An 80-residue minibinder on a helical face of a Rothia DUF3263 protein

The site poses a mixed chemical problem. Its middle is greasy, a helical surface of isoleucine, leucine and alanine with a tyrosine beside it, and this calls for apolar cover. Its rim is polar and charged, with glutamine, asparagine, aspartate and arginine side chains that lose water when a binder settles on them and need something in return. A good binder has to satisfy both regions at once. The target is a DUF3263 domain-containing protein from Rothia. Every complex described here is a computer model, and every outcome is a prediction drawn from such models, not a measurement.

Target sequence: MESEREPTGEVIDAMEQPLSDEDGFEEKTDETREPESDTPTSALTDIEAAIIGLEKRRWKYPGAKEQAIRQQLSLSPIAYYQLLNTMIDTPRVIAVEPALTRRLREHRDNG
Starting binder sequence: QEEEEEEEEEELKKYQLKFYKQRGRVKPYYKEYQKEVAKRTEGLSVKEMIKVFDEVFKKIYEKYPDEIKELVRKIEEEEQ

Modelled complex:
């Protein structure tokens, strides 16, 4: 029955947990650091996630992608591709989308 | 006079777009650009990053204008 969370920067003798779980920051760097599935949300900003979403869509007619870029993201096409091009080489973004970023680099690098 | 500047800005945007979309065709210059933006954009907001991206591209273009123009022109000729 441990549905309780004791977040709190209180005492650590909550007897259970050696490490107050406050996360951990004073963490001692145990190797228990496991990747969480939710980590990606803090790894990508909202605009980065939106750009990746547009790159994963198929576009039904000419100009639909550019329209979505302008209307949904409020970016010019130049700004969109500036950001995308940086994202596909950035290790933080590659870690979230390794297959997509690799395919995009192949398109940009081989033309 | 003002119209010449506007035409130069529009032409610059055309080269800039090709620079990003066909970066393998401009790769030595794109690598220099990439190193510089990585240094200058850490921690910035998206709006600030976009300004840096434009500034860095302009510096690279000013350093290698004829080279970048020629590579972009080749790309455009192949697309026609």
């Amino acid at each position: 029955m441990e549905s309780e969370r004791e977040p709190t920067g209180e005492v650590i003798d909550a007897m259970e947990q050696p490490l107050s779980d406050e996360d951990g920051f004073e963490e001692k760097t145990d190797e228990t650091r496991e990747p969480e599935s939710d980590t990606p949300t803090s790894a990508l900003t909202d605009i980065e996630a939106a750009i990746i979403g547009l790159e994963k869509r198929r576009w039904k007619y000419p100009g639909a992608k550019e329209q979505a870029i302008r209307q949904q993201l409020s970016l010019s096409p130049i700004a969109y591709y500036q950001l995308l091009n940086t994202m596909i080489d950035t290790p933080r973004v590659i870690a979230v989308e390794p297959a997509l970023t690799r395919r995009l680099r192949e398109h940009r690098d081989n033309g | 006079q003002e119209e010449e500047e506007e035409e130069e800005e529009e032409e610059l945007k055309k080269y800039q777009l090709k620079f990003y979309k066909q970066r393998g065709r401009v790769k030595p210059y794109y690598k220099e650009y990439q190193k510089e933006v990585a240094k200058r954009t850490e921690g910035l907001s998206v709006k600030e990053m976009i300004k840096v991206f434009d500034e860095v591209f302009k510096k690279i273009y000013e350093k290698y204008p004829d080279e970048i123009k020629e590579l972009v022109r080749k790309i455009e000729e192949e697309e026609q």

In the starting model, three binder helices share the work. On helix 1, the binder's Lys13, Gln16 and Leu17 cover target Ile78, Tyr20 bonds with Gln82 and Asn85, and Lys21 lies on Tyr81. On helix 2, Arg23 pairs with target Asp89 and Asp109, while Gln34 hydrogen-bonds to Asp89. On helix 3, Val46, Ile50 and Phe53 cover the apolar patch around Ala79 and Leu83. Each trial alters the current parent sequence, and a replacement is kept only when the prediction improves.

Trial 1 combines F19Y and I50H. Together they are predicted to leave the binder a much weaker binder. In the parent sequence, Phe19 has no lasting contact with the target, while Ile50 sits against target Ala79. The model finds no reliable placement for the variant. Putting a polar histidine against an apolar patch may be part of the cost, but the pair cannot be separated.

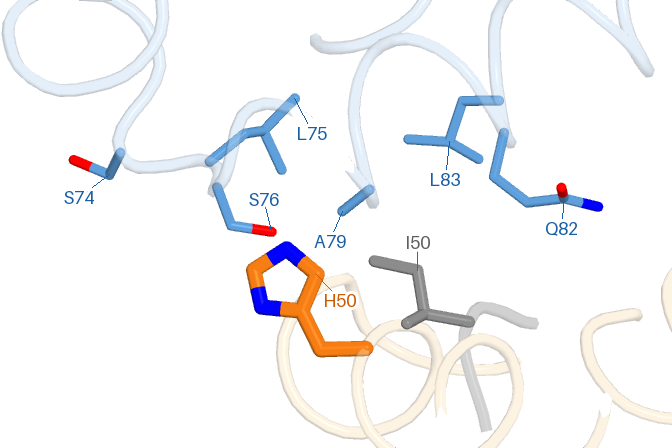
Close-up of I50H, with the old side chain in gray, the new one in orange and target residues including Ala79, Gln82 and Leu83 in blue. Only one of the repeated predictions is pictured each time, with dashes for its possible hydrogen bonds; a bond that most other predictions lack is treated as absent in the text.

Trial 2 is K21H, on helix 1. Due to K21H, the interaction is predicted to be badly undermined. Lys21 lies along target Tyr81 in the parent sequence, and the variant has no dependable pose to compare. Histidine gives up lysine's long, positively charged chain, which is a possible reason for the loss.

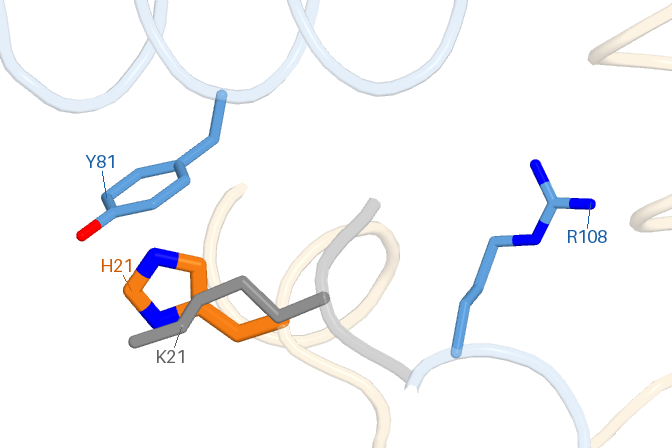
Close-up of K21H, with target residues Tyr81 and Arg108.

Trial 3 is Q22R, in the loop between helices 1 and 2. With Q22R, the binder is expected to hold the target far less firmly. Gln22 only grazes target Arg108 and Gly111, and the variant's placement is uncertain. Arginine brings a second positive charge close to Arg108, so repulsion is a plausible cause.

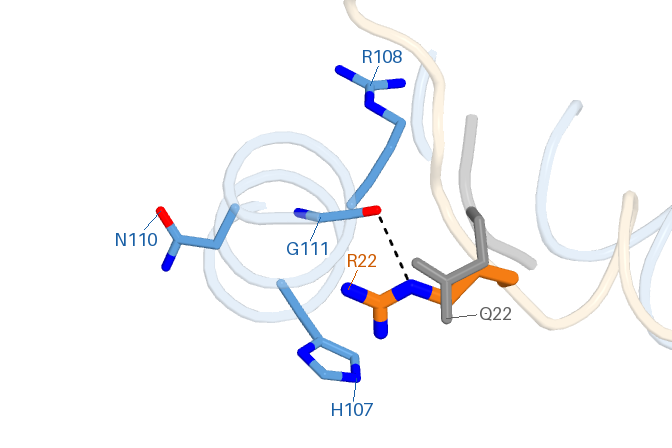
Close-up of Q22R, with target residues His107, Arg108, Asn110 and Gly111.

Trial 4 is R23N, at the start of helix 2. The thing to know about R23N is that it is predicted to weaken the interaction with the target. Arg23 forms salt bridges with target Asp89 and Asp109, and its side chain hydrogen-bonds to the backbone of Asn85. Asparagine is shorter and uncharged, so it cannot replace the salt bridges. Without a trustworthy pose, how much that matters stays open.

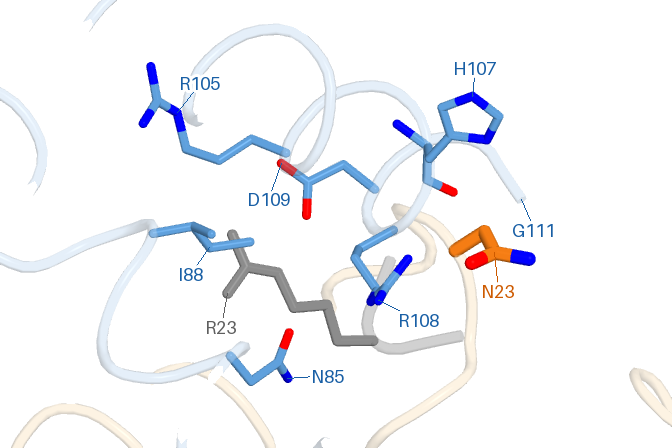
Close-up of R23N, the variant laid onto the earlier design's pose, with target residues including Asn85, Asp89, Arg108 and Asp109.

Trial 5 is F53M, on helix 3. For this binder, F53M is predicted to help binding, and it joins the parent sequence. Phe53 touches target Gln82, Leu83 and Thr86, whereas Met53 keeps only Gln82. Elsewhere, Leu17 gains Tyr81 and Ile50 gains Leu83. Methionine is apolar but slimmer and more flexible than phenylalanine, which may let these neighbors settle closer.

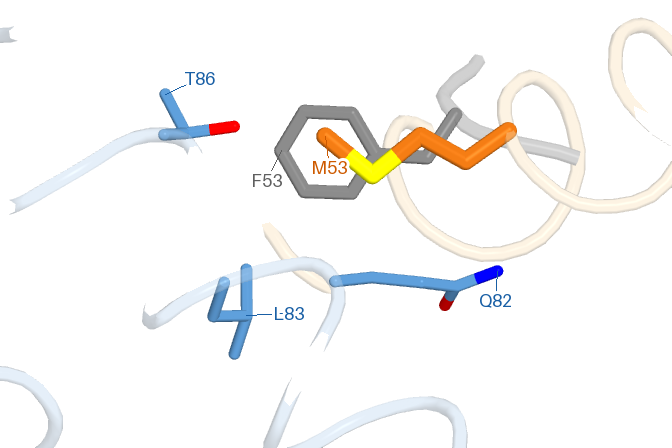
Close-up of F53M, with target residues Gln82, Leu83 and Thr86.

Trial 6 is Y30F, on helix 2. Y30F is predicted to leave the binder a much weaker binder. In the current parent sequence, Tyr30 makes only slight contact with target Asn85. Phenylalanine keeps the ring and loses the hydroxyl, and the model no longer settles on a pose. So slight a contact does not explain so large a drop.

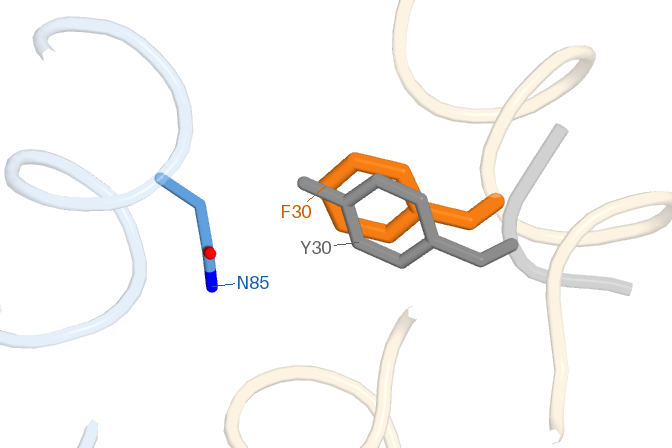
Close-up of Y30F, with target residue Asn85.

Trial 7 is K13L, on helix 1. Due to K13L, the interaction is predicted to be severely undermined. Lys13 rests on target Ile78, where an apolar leucine might seem at home, yet the variant gives no reliable pose. The contacts do not account for this result.

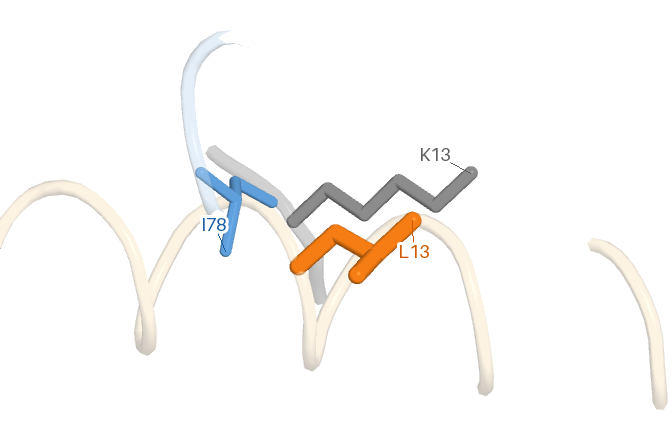
Close-up of K13L, with target residue Ile78.

Trial 8 is Y30K, which returns to helix 2. With Y30K, the binder is predicted to hold the target much less firmly. Lysine swaps the ring beside Asn85 for a flexible, charged chain, and again the pose is unreliable. Losing the ring cannot be the whole story, since Y30F keeps it and also does badly. The cause remains unclear.

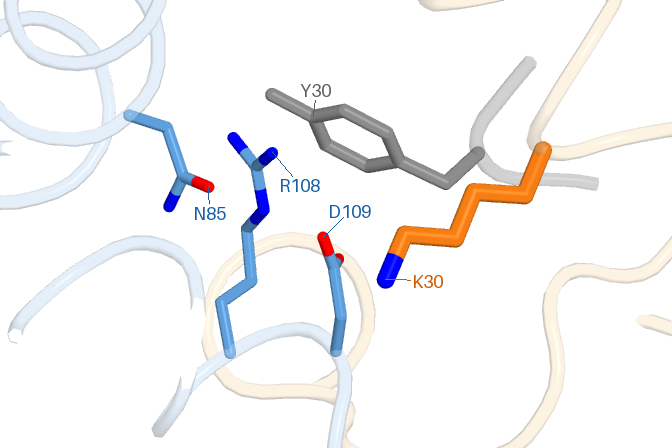
Close-up of Y30K, with target residues Asn85, Arg108 and Asp109.

Trial 9 is R25Y, near the start of helix 2. The thing to know about R25Y is that it is predicted to weaken the interaction with the target greatly. Arg25 has no steady contact with the target, and the variant has no firm placement. Nothing at the interface explains the loss.

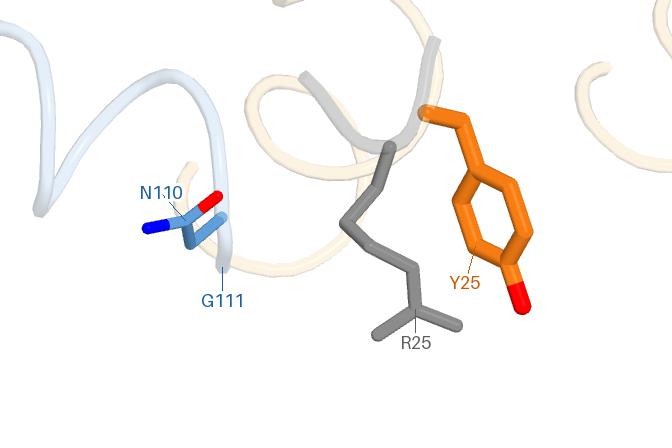
Close-up of R25Y, the variant laid onto the earlier design's pose, with target residues Asn110 and Gly111.

Trial 10 pairs Q16M with L17I, side by side on helix 1. For this binder, the pair is predicted to hinder binding strongly. Gln16 and Leu17 both cover target Ile78, and Leu17 also reaches Tyr81. Both newcomers are apolar, so polarity offers no obvious objection, and the pose is too uncertain to show what fails. Neither replacement can be blamed alone.

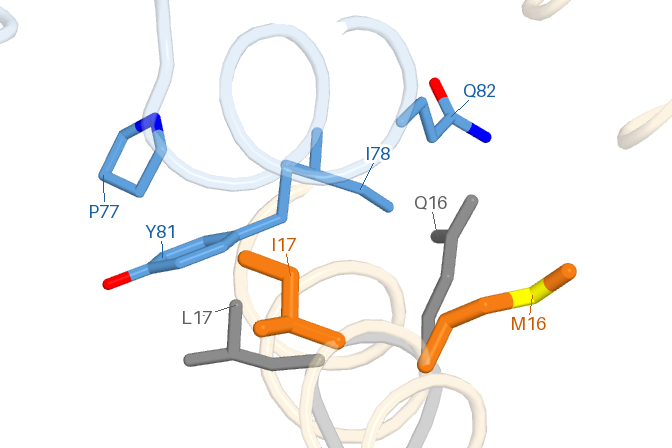
Close-up of L17I and Q16M, with target residues Pro77, Ile78, Tyr81 and Gln82.

Trial 11 pairs Y20A, on helix 1, with Q22H, in the loop. Together they are predicted to leave the binder a stronger binder, and both enter the parent sequence. Ala20 gives up Tyr20's contacts with target Ile78 and Gln82, but still touches Tyr81 and keeps its backbone hydrogen bond to Asn85. The His22 side chain gains a hydrogen bond to the backbone of Gly111, and Gln16 gains one to Gln82. These new bonds may outweigh the lost ring, though the two replacements are not tested apart.

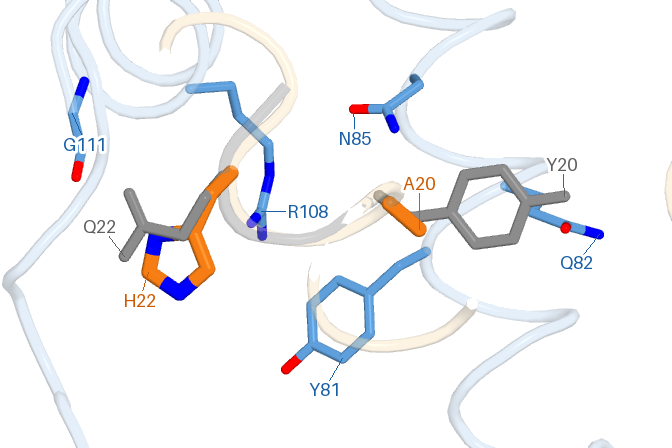
Close-up of Y20A and Q22H, the old binder laid onto the new pose, with target residues including Tyr81, Gln82, Asn85 and Gly111.

Trial 12 is R23P, at the start of helix 2. Due to R23P, the interaction is predicted to be reinforced, and proline stays in the parent sequence. Pro23 touches only target Arg108. The salt bridges to Asp89 and Asp109 disappear, as does the bond to the backbone of Asn85. The contacts therefore do not explain the gain. They do suggest that Arg23's charge is dispensable in this version of the binder, even though R23N does poorly in an earlier one.

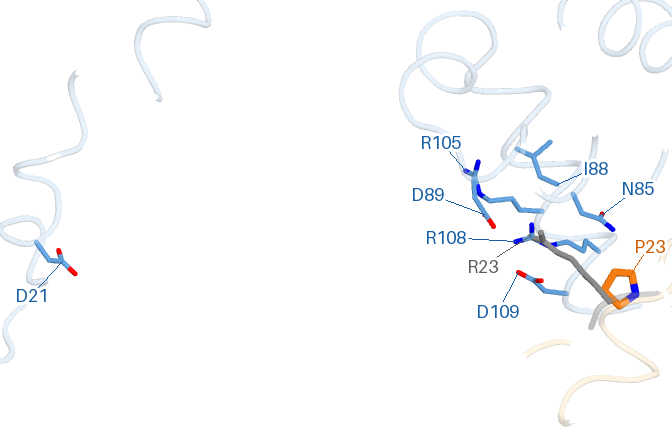
Close-up of R23P, with target residues including Asn85, Asp89, Arg108 and Asp109.

Trial 13 is Y30F, now in the altered parent sequence. With Y30F, the binder is predicted to hold the target about as firmly as before, so Tyr30 stays. Phe30 sits more fully against target Asn85 and Arg108, and the Gln34 side chain trades its bond to Asp89 for one to the backbone of Asn85. This exchange of contacts may roughly balance.

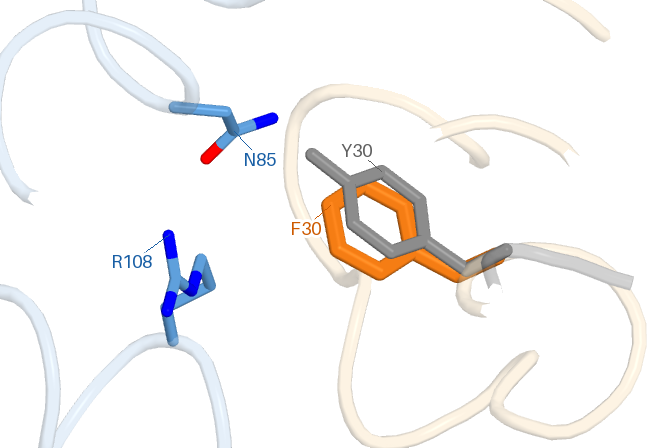
Close-up of Y30F, with target residues Asn85 and Arg108.

Trial 14 pairs K21V, on helix 1, with M53S, on helix 3. The thing to know about K21V and M53S is that together they are predicted to weaken the interaction with the target greatly. Val21 still touches target Tyr81, but Ser53 keeps Gln82 and loses Leu83. Serine is small and polar, a poor substitute for methionine beside a leucine, though the valine may also contribute.

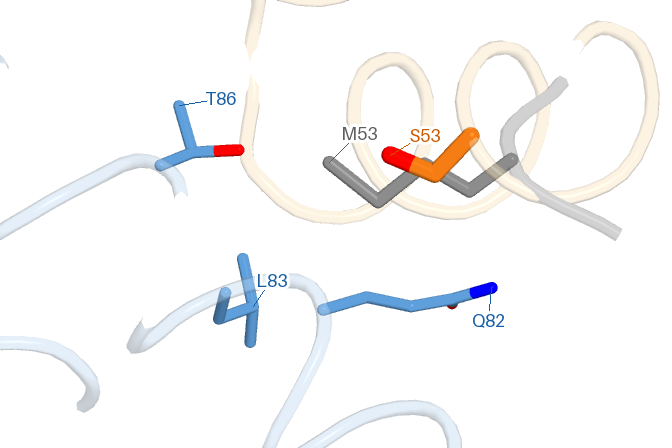
Close-up of M53S, with target residues Gln82, Leu83 and Thr86.

Trial 15 pairs E6G, far up helix 1, with Y30F. For this binder, the pair is predicted to be close to binding-neutral, and the parent sequence is unchanged. Residue 6 has no steady target contact as glutamate or as glycine. Phe30 again rests on Asn85 and Arg108, and Gln34 again shifts its bond from Asp89 to the backbone of Asn85. The result matches Y30F alone, as expected if position 6 lies outside the interface.

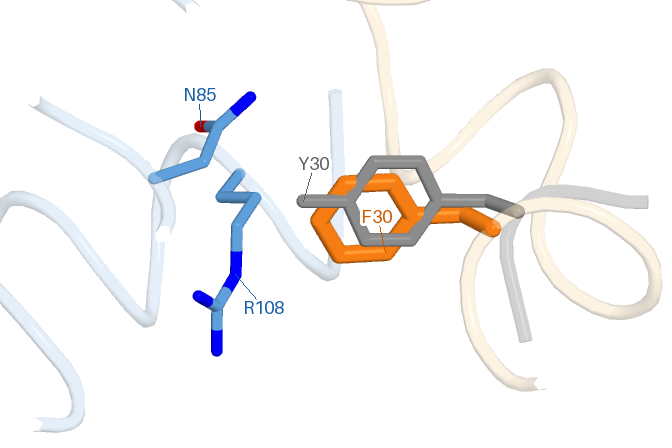
Close-up of Y30F, with target residues Asn85 and Arg108.

Trial 16 is I50K, on helix 3. I50K is predicted to leave the binder a much weaker binder. Ile50 covers target Ala79 and Leu83, while Lys50 keeps only Ala79. Met53 also loses Leu83, and Gln16 loses its bond to Gln82. A charged side chain is a likely misfit in this apolar patch.

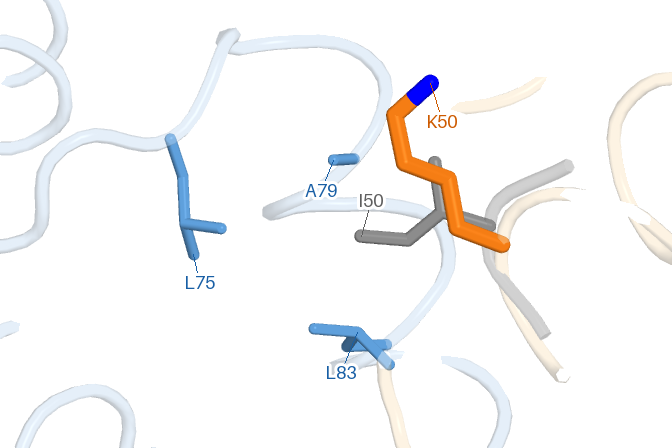
Close-up of I50K, with target residues Leu75, Ala79 and Leu83.

Trial 17 is Q34L, on helix 2. Due to Q34L, the interaction is predicted to be heavily undermined. Gln34 hydrogen-bonds to target Asp89, and Leu34 merely brushes it. Leucine has no polar group with which to answer the aspartate, which probably explains much of the loss.

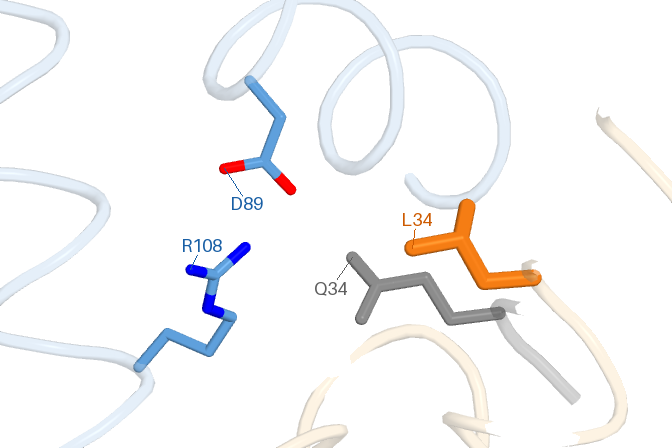
Close-up of Q34L, with target residues Asp89 and Arg108.

Trial 18 pairs Q16K, on helix 1, with G24P, on helix 2. With both in place, the binder is predicted to hold the target far less firmly. Lys16 still covers target Ile78 but loses the bond to Gln82, and Pro24 loses the backbone-to-backbone bond with Arg108. Arg25 gains a salt bridge with Asp89, evidently without making up the difference. Either lost bond could matter, and the trial cannot say which.

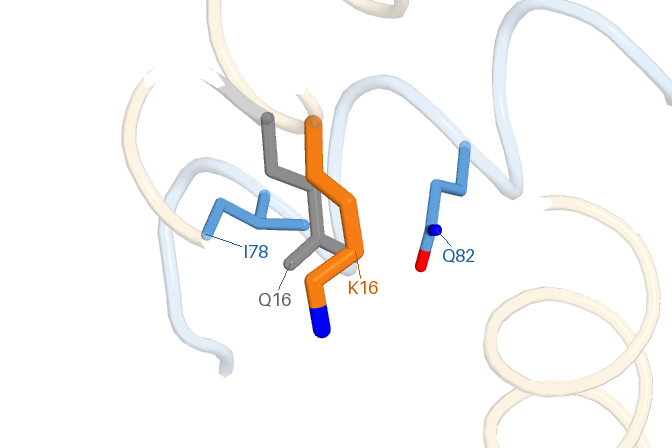
Close-up of Q16K, with target residues Ile78 and Gln82.

Trial 19 is Y33H, on helix 2. The thing to know about Y33H is that it is predicted to weaken the interaction with the target greatly. Tyr33 only skims target Gln82, and His33 has no steady contact. The larger changes lie elsewhere: Gly24 loses Arg108, Gln34 loses Asp89 and Ile50 loses Leu83. Those losses fit the drop, but the contacts do not show why this replacement causes them.

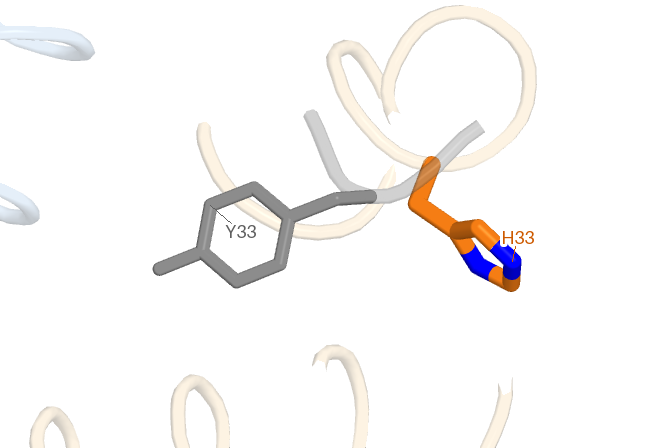
Close-up of Y33H, the old binder laid onto the new pose, with no target residue close enough to be drawn.

The best design overall is therefore the parent sequence from trial 12, carrying Y20A, Q22H, R23P and F53M. It is predicted to bind far better than the starting design.

Final binder sequence: QEEEEEEEEEELKKYQLKFAKHPGRVKPYYKEYQKEVAKRTEGLSVKEMIKVMDEVFKKIYEKYPDEIKELVRKIEEEEQ

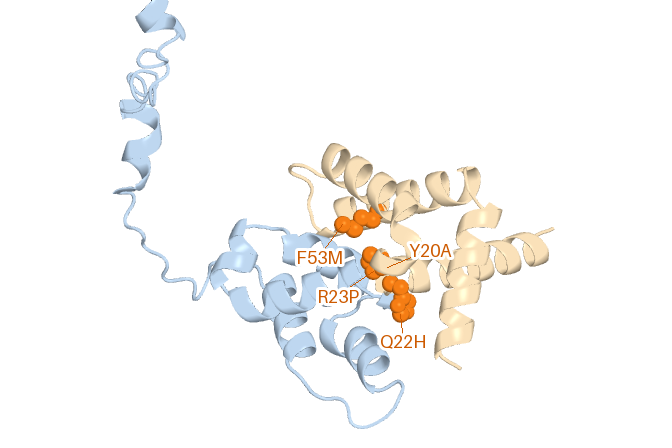
The whole final complex, with the target in pale blue, the binder in pale orange and the side chains that differ from the start as orange spheres.

What the predictions favor is apolar cover in the middle and selective polar contacts at the rim. On helix 3, position 50 wants an apolar side chain such as isoleucine over Ala79 and Leu83; lysine fails there, and histidine fails alongside F19Y. Position 53 favors methionine over phenylalanine, and serine looks unsuitable, though it is tried only with K21V. On helix 2, position 34 needs a polar side chain such as glutamine to answer Asp89 or the backbone of Asn85. Position 24 is best left as glycine, a tentative lesson because G24P comes with Q16K.

On helix 1, Lys13, Gln16, Leu17 and Lys21 are best kept, although the evidence on 16 and 17 comes only from paired replacements. Ala20 and His22 are favored as a pair, while arginine at 22, near Arg108, is best avoided. Position 23 depends on its surroundings: proline beats arginine in the later parent sequence, and asparagine loses to arginine in the earlier one. Position 30 does too, with phenylalanine costly early and neutral later. Finally, Arg25 and Tyr33 deserve caution, because replacing them is predicted to be costly despite their scant contact with the target.